Mutating a minibinder against a DUF2203 family protein

The target is a DUF2203 family protein from Actinomycetota, possibly a single domain of it: MRDPSADPRLYRVRHFTPAEANAELEHVRPLVERLVEHRRAHVAALARQEELEGRIRGNGGGIPPAVLAEATAAVEREARSLARTVDEIAEHGAEVKDLDEGLIDFPALHRGETVLLCWRLGEDEIRYWHRVADGFAGRRPVEELDDSASK

The starting binder has 69 residues: QEKDEKRSIRISKIQQIYRLIDEVKSLLKELRKGKGKGRVRTSPILFLTIILNRLKRLLYRLIIEEIQQ

Modelled complex:
Amino acid sequence: MRDPSADPRLYRVRHFTPAEANAELEHVRPLVERLVEHRRAHVAALARQEELEGRIRGNGGGIPPAVLAEATAAVEREARSLARTVDEIAEHGAEVKDLDEGLIDFPALHRGETVLLCWRLGEDEIRYWHRVADGFAGRRPVEELDDSASK
Amino acid sequence: QEKDEKRSIRISKIQQIYRLIDEVKSLLKELRKGKGKGRVRTSPILFLTIILNRLKRLLYRLIIEEIQQ
Repeated sequence: MRDPSADPRLYRVRHFTPAEANAELEHVRPLVERLVEHRRAHVAALARQEELEGRIRGNGGGIPPAVLAEATAAVEREARSLARTVDEIAEHGAEVKDLDEGLIDFPALHRGETVLLCWRLGEDEIRYWHRVADGFAGRRPVEELDDSASK
Repeated sequence: QEKDEKRSIRISKIQQIYRLIDEVKSLLKELRKGKGKGRVRTSPILFLTIILNRLKRLLYRLIIEEIQQ
């Protein structure tokens, strides 16, 4: 499978060194904090909507239609707040990989291959990277990262 | 007569929206399938979630109109 992040010419991917990504993290960390807050509100709104939908299915009515409409509008408001925050994070060069835990990646180079510098909300700085296919479970220390020019 | 035709069109739209909702749910399930943490693209999932909720808003509006005949 072709990975667009492994071929920067296809997508004009900006690559970061660990130092560059950590400099961006100073500005991105507050955005990720807001992201997780918006996600919690979004999950709560979804749970309320789903509860109302289940009661309608279960007894065929008894919920005023306006109550369901309001719950549905609340889901939309929270989803839009999430989307705006994801876009703000993307403007700094990071991609959100998990909304619940506040997981983000910055593209980096390892022996000429695109890899991902990995950070999760609660970590004090970016200390790990992984290959695109490996994900969070395959995180390696930045000390193993080889961003030198090589063939 | 005209009233019956308008109700028939609205019921047909409701049925179509239910089908679209099921398709979006299926796409969301496929995007999450078999992937570990940090391997799932968040932007397509969030986009489809927004579409799903907009379809639900339309569905509920049409159902309210049908009830209030």

The site combines a helical surface of the target, including Glu53, Glu76 and Leu82, with a strand running from Glu95 to Lys97. The binder lays its second helix along this surface, while the end of its first helix and the connecting loop reach toward the target's Glu101 and Phe136. All structures and outcomes here are model predictions, not experimental results. Each candidate carries binder mutations made in the current lead, the best design so far, and is compared with it.

1. Problem: What happens when Gly38, in the binder's loop, is mutated to Lys? Solution: Binding is predicted to weaken greatly, and the starting design remains the current lead. Gly38 only grazes the target around Lys97, Leu103 and Phe136, and with Lys the model cannot place the binder reliably. The loop may need glycine's flexibility or small size.

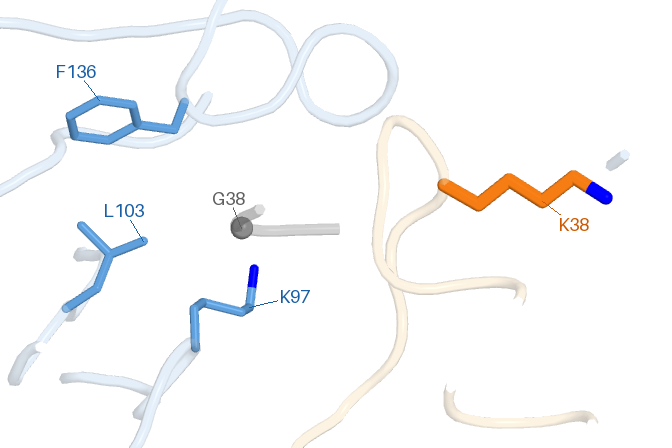
Gly38 to Lys, overlaid on the earlier pose near target Lys97, Leu103 and Phe136, with the old side chain gray, the new one orange and target residues blue. Here and below, any dashes link polar atoms that lie close in one sampled model; the description keeps to bonds found in a majority of the models.

2. Problem: How does the binder fare with Lys37 to Arg, in the first helix, and Arg39 to Ile, in the loop? Solution: The pair is predicted to weaken binding and is dropped. Lys37 forms a salt bridge with target Glu101 and a backbone hydrogen bond with target Phe136, while Arg39 hydrogen-bonds to the backbone of target Ala133. Both replacements merely brush the target near Val132. Either mutation could be responsible.

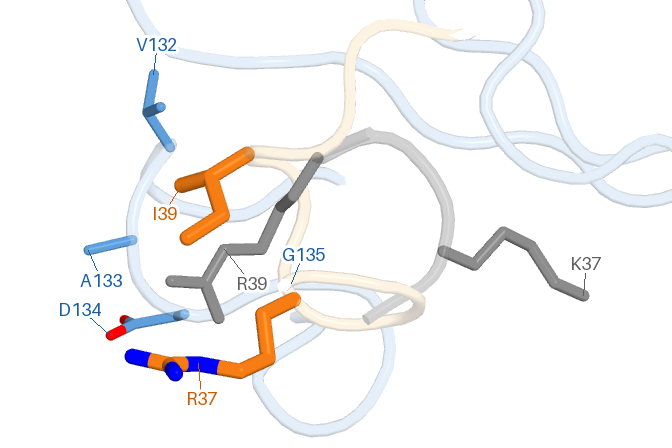
Lys37 to Arg and Arg39 to Ile near target Val132, Ala133 and Gly135, with the old binder overlaid on the new pose.

3. Problem: What follows from Ser43 to Val and Leu46 to Ile, both in the second helix? Solution: Predicted binding is much weaker, so neither is kept. Ser43 lightly touches target Val86, and Leu46 rests against target Leu82 and Ala83. The candidate has no dependable pose. Both new side chains branch close to the backbone, which can be awkward in a helix, but their effects cannot be separated here.

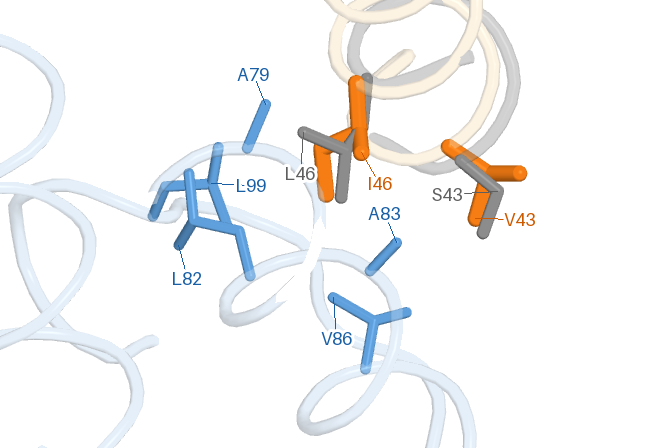
Ser43 to Val and Leu46 to Ile beside target Leu82, Ala83 and Val86.

4. Problem: What does Arg54 to His do in the second helix? Solution: It is predicted to weaken binding, and the current lead stands. Arg54 forms a salt bridge with target Glu76, despite the nearby positive charge of target Arg80. His touches Glu76 and hydrogen-bonds to Arg80, but the salt bridge is gone, and binder Arg41 stops packing against target Glu95. The charge pair seems worth more than relief from the repulsion.

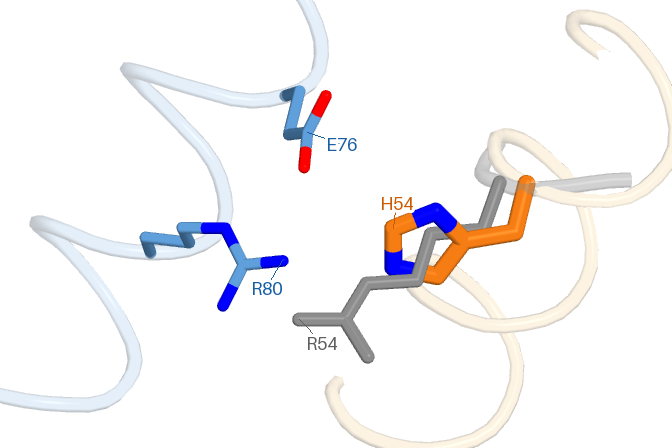
Arg54 to His beside target Glu76 and Arg80.

5. Problem: What comes of combining Thr42 to Ile with Leu46 to Ile, early in the second helix? Solution: Predicted binding is about the same, and the pair is not adopted. Ile42 gives up threonine's hydrogen bond to the backbone of target Val96 but lies against target Val96, Lys97 and Leu99. Ile46 keeps target Ala83 and trades Leu82 for Leu99. Since Ile46 is tolerated here, suspicion in candidate 3 shifts toward Val43, without proof.

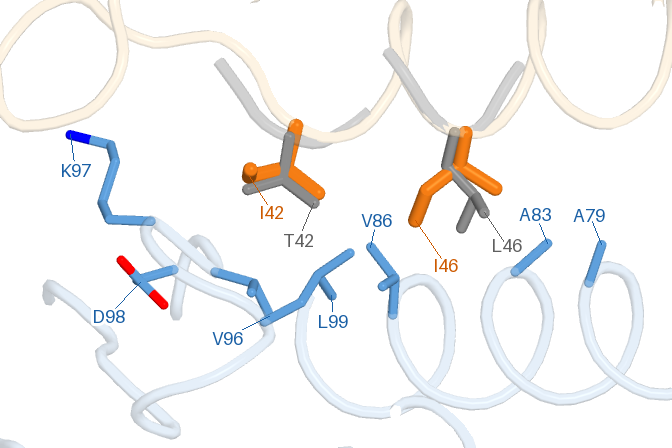
Thr42 to Ile and Leu46 to Ile near target Ala83, Val96, Lys97 and Leu99.

6. Problem: How does Lys56 to Asn, in the second helix, affect the complex? Solution: A large loss of binding is predicted, and Lys stays. Lys56 forms a salt bridge with target Glu53, whereas the Asn candidate cannot be docked with confidence. Short, neutral Asn probably lacks both the reach and the charge to hold this acidic partner.

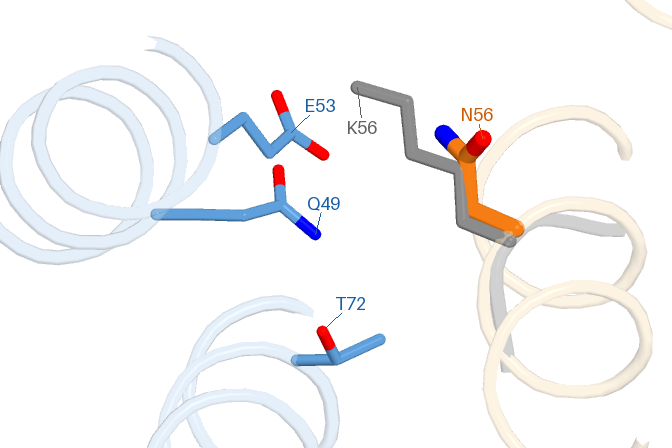
Lys56 to Asn, overlaid on the earlier pose near target Gln49, Glu53 and Thr72.

7. Problem: What if the loop's Arg39 is mutated to Tyr? Solution: The mutation is predicted to weaken binding and is set aside. Arg39 hydrogen-bonds to the backbone of target Ala133 and leans on target Gly135, while Tyr finds no lasting contact. Like Ile in candidate 2, it may be unable to imitate arginine's long, flexible hydrogen-bond donor.

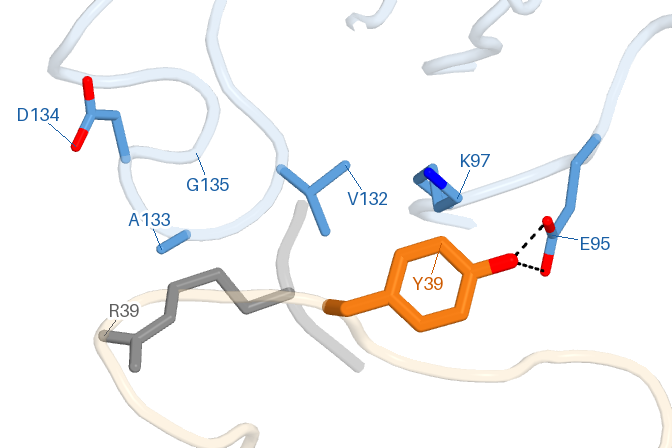
Arg39 to Tyr near target Val132, Ala133 and Gly135.

8. Problem: What is the effect of Asn53 to Ala, midway along the second helix? Solution: It is predicted to strengthen binding, and this candidate becomes the current lead. Asn53 hydrogen-bonds to target Gln49 and the backbone of target Thr72, and touches target Val75. Ala loses those bonds but nestles against Val75 and Glu76. Binder Ile50 and Arg54 also gain packing against target Arg80 and Glu76, respectively. A small, helix-favoring residue may let the surfaces fit more snugly.

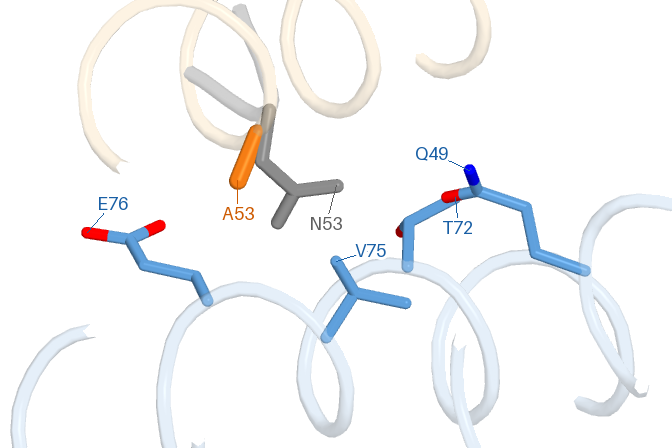
Asn53 to Ala near target Gln49, Thr72, Val75 and Glu76.

9. Problem: With Ala53 in place, what does Leu46 to Val do? Solution: Predicted binding barely changes, so Leu is retained. In the current lead, Leu46 meets target Leu82, Val86 and Leu99. Val keeps Leu82 and Leu99 and exchanges Val86 for Ala83. This hydrophobic patch appears to accept a somewhat smaller aliphatic side chain.

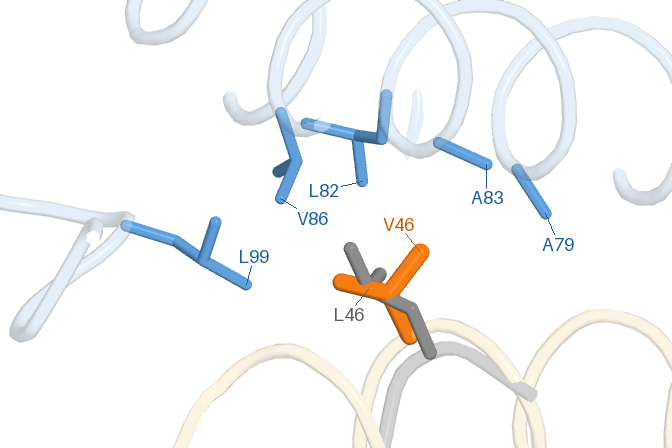
Leu46 to Val among target Leu82, Ala83, Val86 and Leu99.

10. Problem: How do Thr42 to Ile and Thr49 to Leu, both in the second helix, work together? Solution: The pair is predicted to strengthen binding, and both join Ala53 in the current lead. Ile42 again loses the hydrogen bond to target Val96, but keeps packing against Val96 and Lys97 and adds Leu99. Leu49, like Thr before it, only skims target His42. Elsewhere, binder Tyr60 gains target Ile56, and binder Lys37 loses its salt bridge with target Glu101. Better hydrophobic packing or a steadier helix could explain the gain, but neither mutation is tested alone.

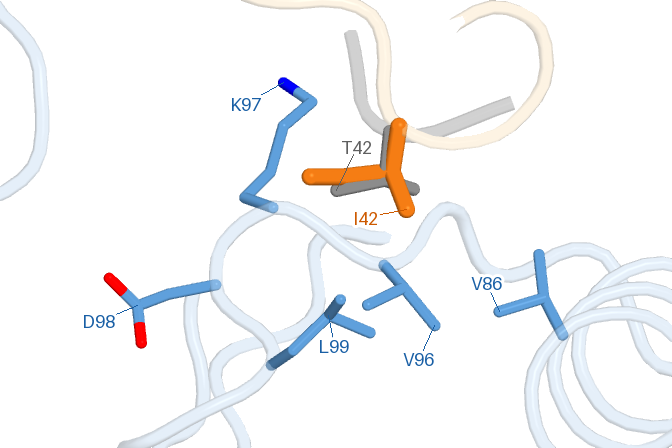
Thr42 to Ile near target Val96, Lys97 and Leu99.

11. Problem: What happens with Ile50 to Asp, in the second helix? Solution: Binding is predicted to weaken sharply, and the mutation is discarded. Ile50 lies against target Ala79 and Arg80, but Asp holds no stable contact, even with that arginine available. Binder Leu46, Ala53 and Arg54 lose packing too, and new salt bridges elsewhere do not compensate. A charge that prefers water probably disrupts this nonpolar stretch of the interface.

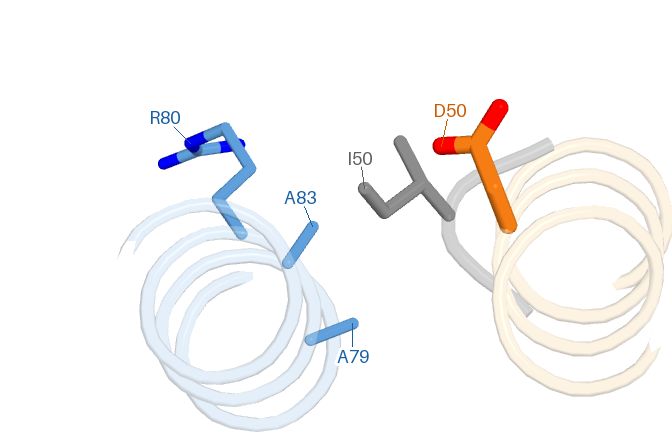
Ile50 to Asp near target Ala79, Arg80 and Ala83.

12. Problem: Farther along the same helix, what does Tyr60 to Pro bring? Solution: Weaker binding is predicted, so Tyr remains. Tyr60 hydrogen-bonds to target Glu53 and spreads its ring across target Glu53, Ile56, Leu68 and Thr72. Pro reaches only Leu68, although binder Lys37 regains its salt bridge. Lost surface and proline's tendency to bend helices may both contribute.

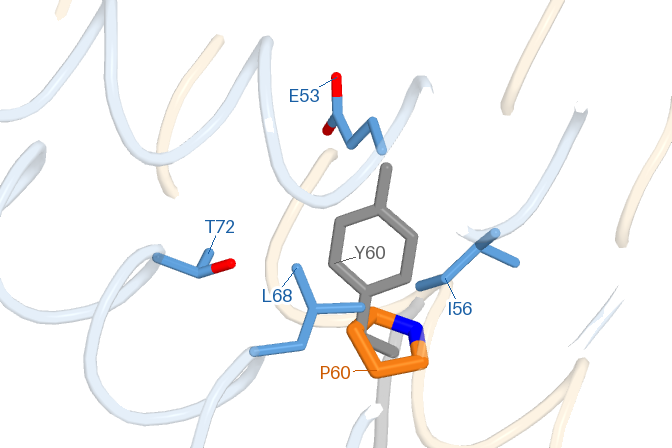
Tyr60 to Pro near target Glu53, Ile56, Leu68 and Thr72.

13. Problem: How does the design respond to Ile63 to Leu, late in the second helix? Solution: Binding is predicted to stay much as it is, and the current lead is unchanged. Neither side chain makes a persistent contact with the target, which fits the indifferent result of swapping such similar residues.

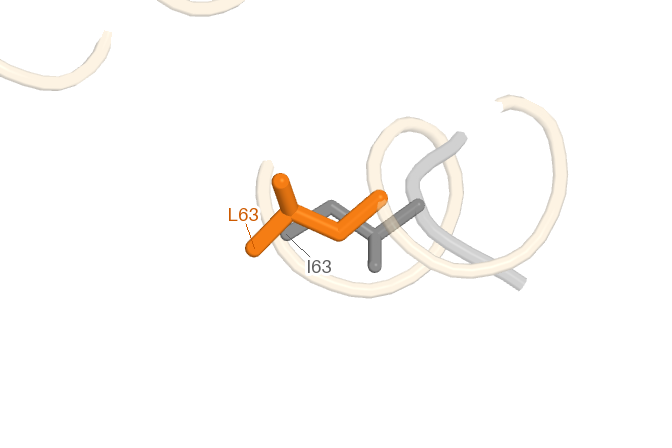
Ile63 to Leu, with no target residue close enough to be drawn.

14. Problem: What is the result of Leu46 to Phe? Solution: It is predicted to weaken binding greatly and is not kept. Phe preserves leucine's contacts with target Leu82, Ala83 and Val86 and adds Leu99, so the contacts do not explain the loss. Because Val, and Ile alongside Ile42, are tolerated, the rigid ring may simply be too bulky.

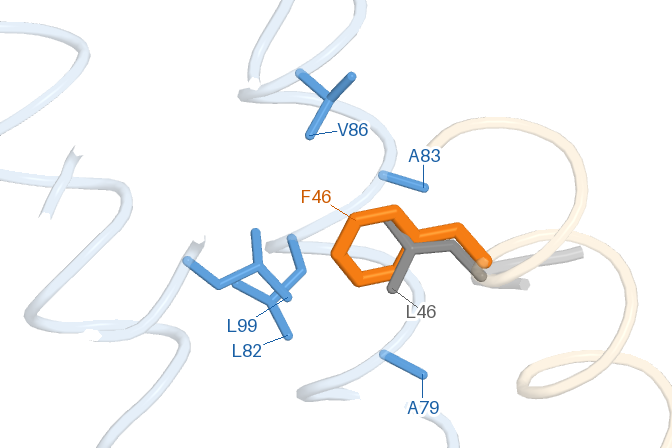
Leu46 to Phe among target Leu82, Ala83, Val86 and Leu99.

15. Problem: What do Lys56 to Asp and Ile67 to Asn, both in the second helix, do together? Solution: Predicted binding falls steeply, and both are dropped. No trustworthy pose emerges. Ile67 has no regular target partner, whereas Asp56 would replace the salt bridge to target Glu53 with a repulsion. Candidate 6 makes position 56 the likelier cause, though Asn67 may contribute.

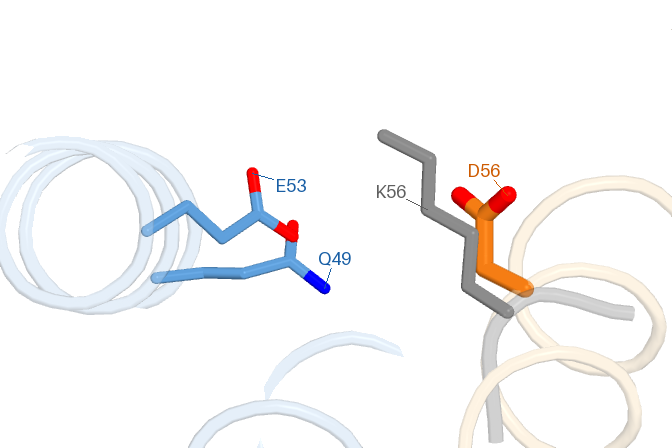
Lys56 to Asp near target Gln49 and Glu53.

16. Problem: What about Lys35 to Phe, near the end of the first helix? Solution: This mutation is predicted to strengthen binding and is carried into the current lead. Lys35 has no consistent contact, while Phe settles against target Lys97. Binder Ile42 shifts from Lys97 to target Val86, and binder Ile64 gains target Leu68. An aromatic ring can lie along a lysine's hydrocarbon chain, and removing a positive charge near Lys97 may also help.

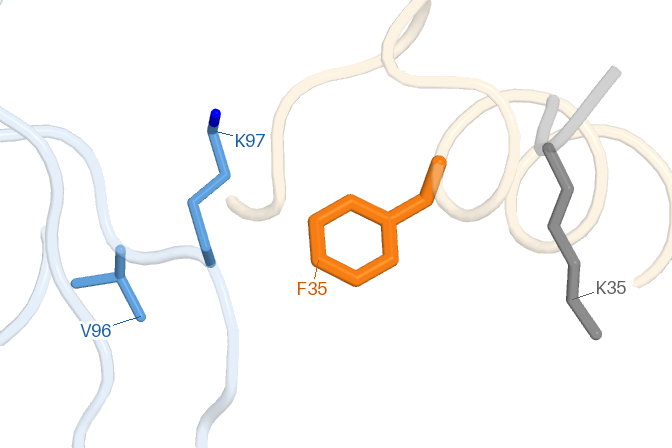
Lys35 to Phe near target Val96 and Lys97, with the old binder overlaid on the new pose.

17. Problem: How do Arg61 to Glu and Ile64 to Asp, late in the second helix, affect binding? Solution: They are predicted to weaken it severely, so the current lead holds. Position 61 has no firm target contact with either residue. Ile64 covers target Pro65 and Leu68, but Asp keeps only Pro65. The binder shifts, and its distant Phe35, Arg41 and Ile42 lose contacts. Placing a charge on a nonpolar patch is a plausible cause, but the charge reversal at 61 could also matter.

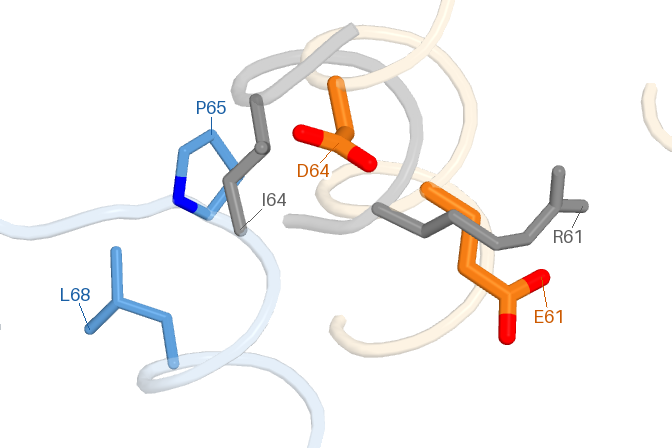
Arg61 to Glu and Ile64 to Asp near target Pro65 and Leu68.

18. Problem: What follows from Arg41 to Lys, in the loop, together with Ile63 to Leu? Solution: Little change in binding is predicted, and neither is adopted. Lys41 still touches target Glu95 but lacks arginine's salt bridge, and position 63 stays clear of the target. As Leu63 alone also makes little difference, that salt bridge appears dispensable.

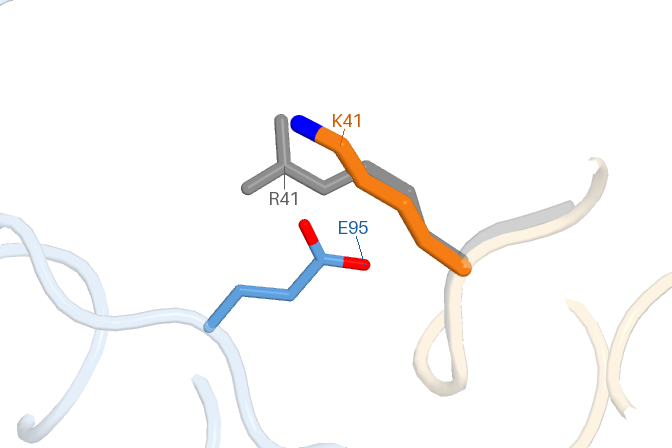
Arg41 to Lys beside target Glu95.

The best design overall is candidate 16, which carries Lys35 to Phe, Thr42 to Ile, Thr49 to Leu and Asn53 to Ala. Its interface is modelled with confidence, and it is predicted to bind far more strongly than the starting design.

Its sequence is: QEKDEKRSIRISKIQQIYRLIDEVKSLLKELRKGFGKGRVRISPILFLLIILARLKRLLYRLIIEEIQQ

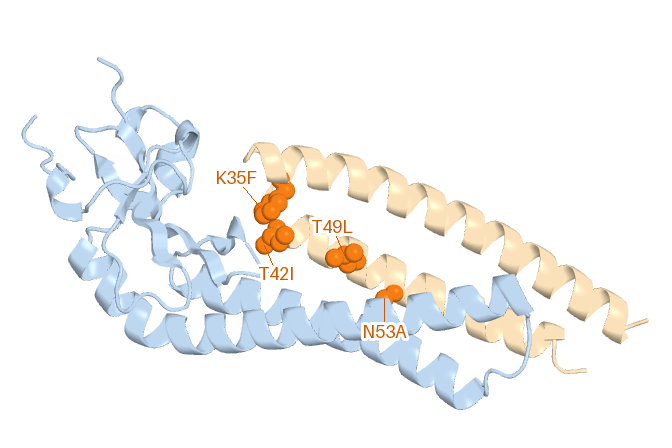
The whole final complex, with the target pale blue, the binder pale orange and side chains that differ from the start as orange spheres.

What does this target want from a binder? The predictions favor a helix with a closely fitting nonpolar face. Binder Ile42 and Leu46 cover the target patch formed by Leu82, Ala83, Val86 and Leu99, although Ile42 is favored only in combination with Leu49. Position 46 suits a medium or smaller aliphatic side chain. Binder Ile50 lies over target Ala79 and Arg80, a small Ala53 fits against target Val75 and Glu76, and binder Tyr60 and Ile64 gather around target Leu68. From the first helix, an aromatic residue at 35 reaches target Lys97.

Beside that face, the predictions favor long, positive side chains: binder Lys56 for target Glu53, and binder Arg54 for target Glu76, which the untested Arg57 also engages. In the binder's loop, they favor keeping Gly38 and Arg39, while position 41 accepts Arg or Lys.

They disfavor an aromatic ring at binder position 46, Asp at 50, proline at 60, loss of the positive charge at 54 or 56, and the acidic pair at 61 and 64. They also caution against judging by contacts alone, since Ala53 gives up hydrogen bonds and is predicted to strengthen binding, while Phe46 touches more of the target and is predicted to weaken it.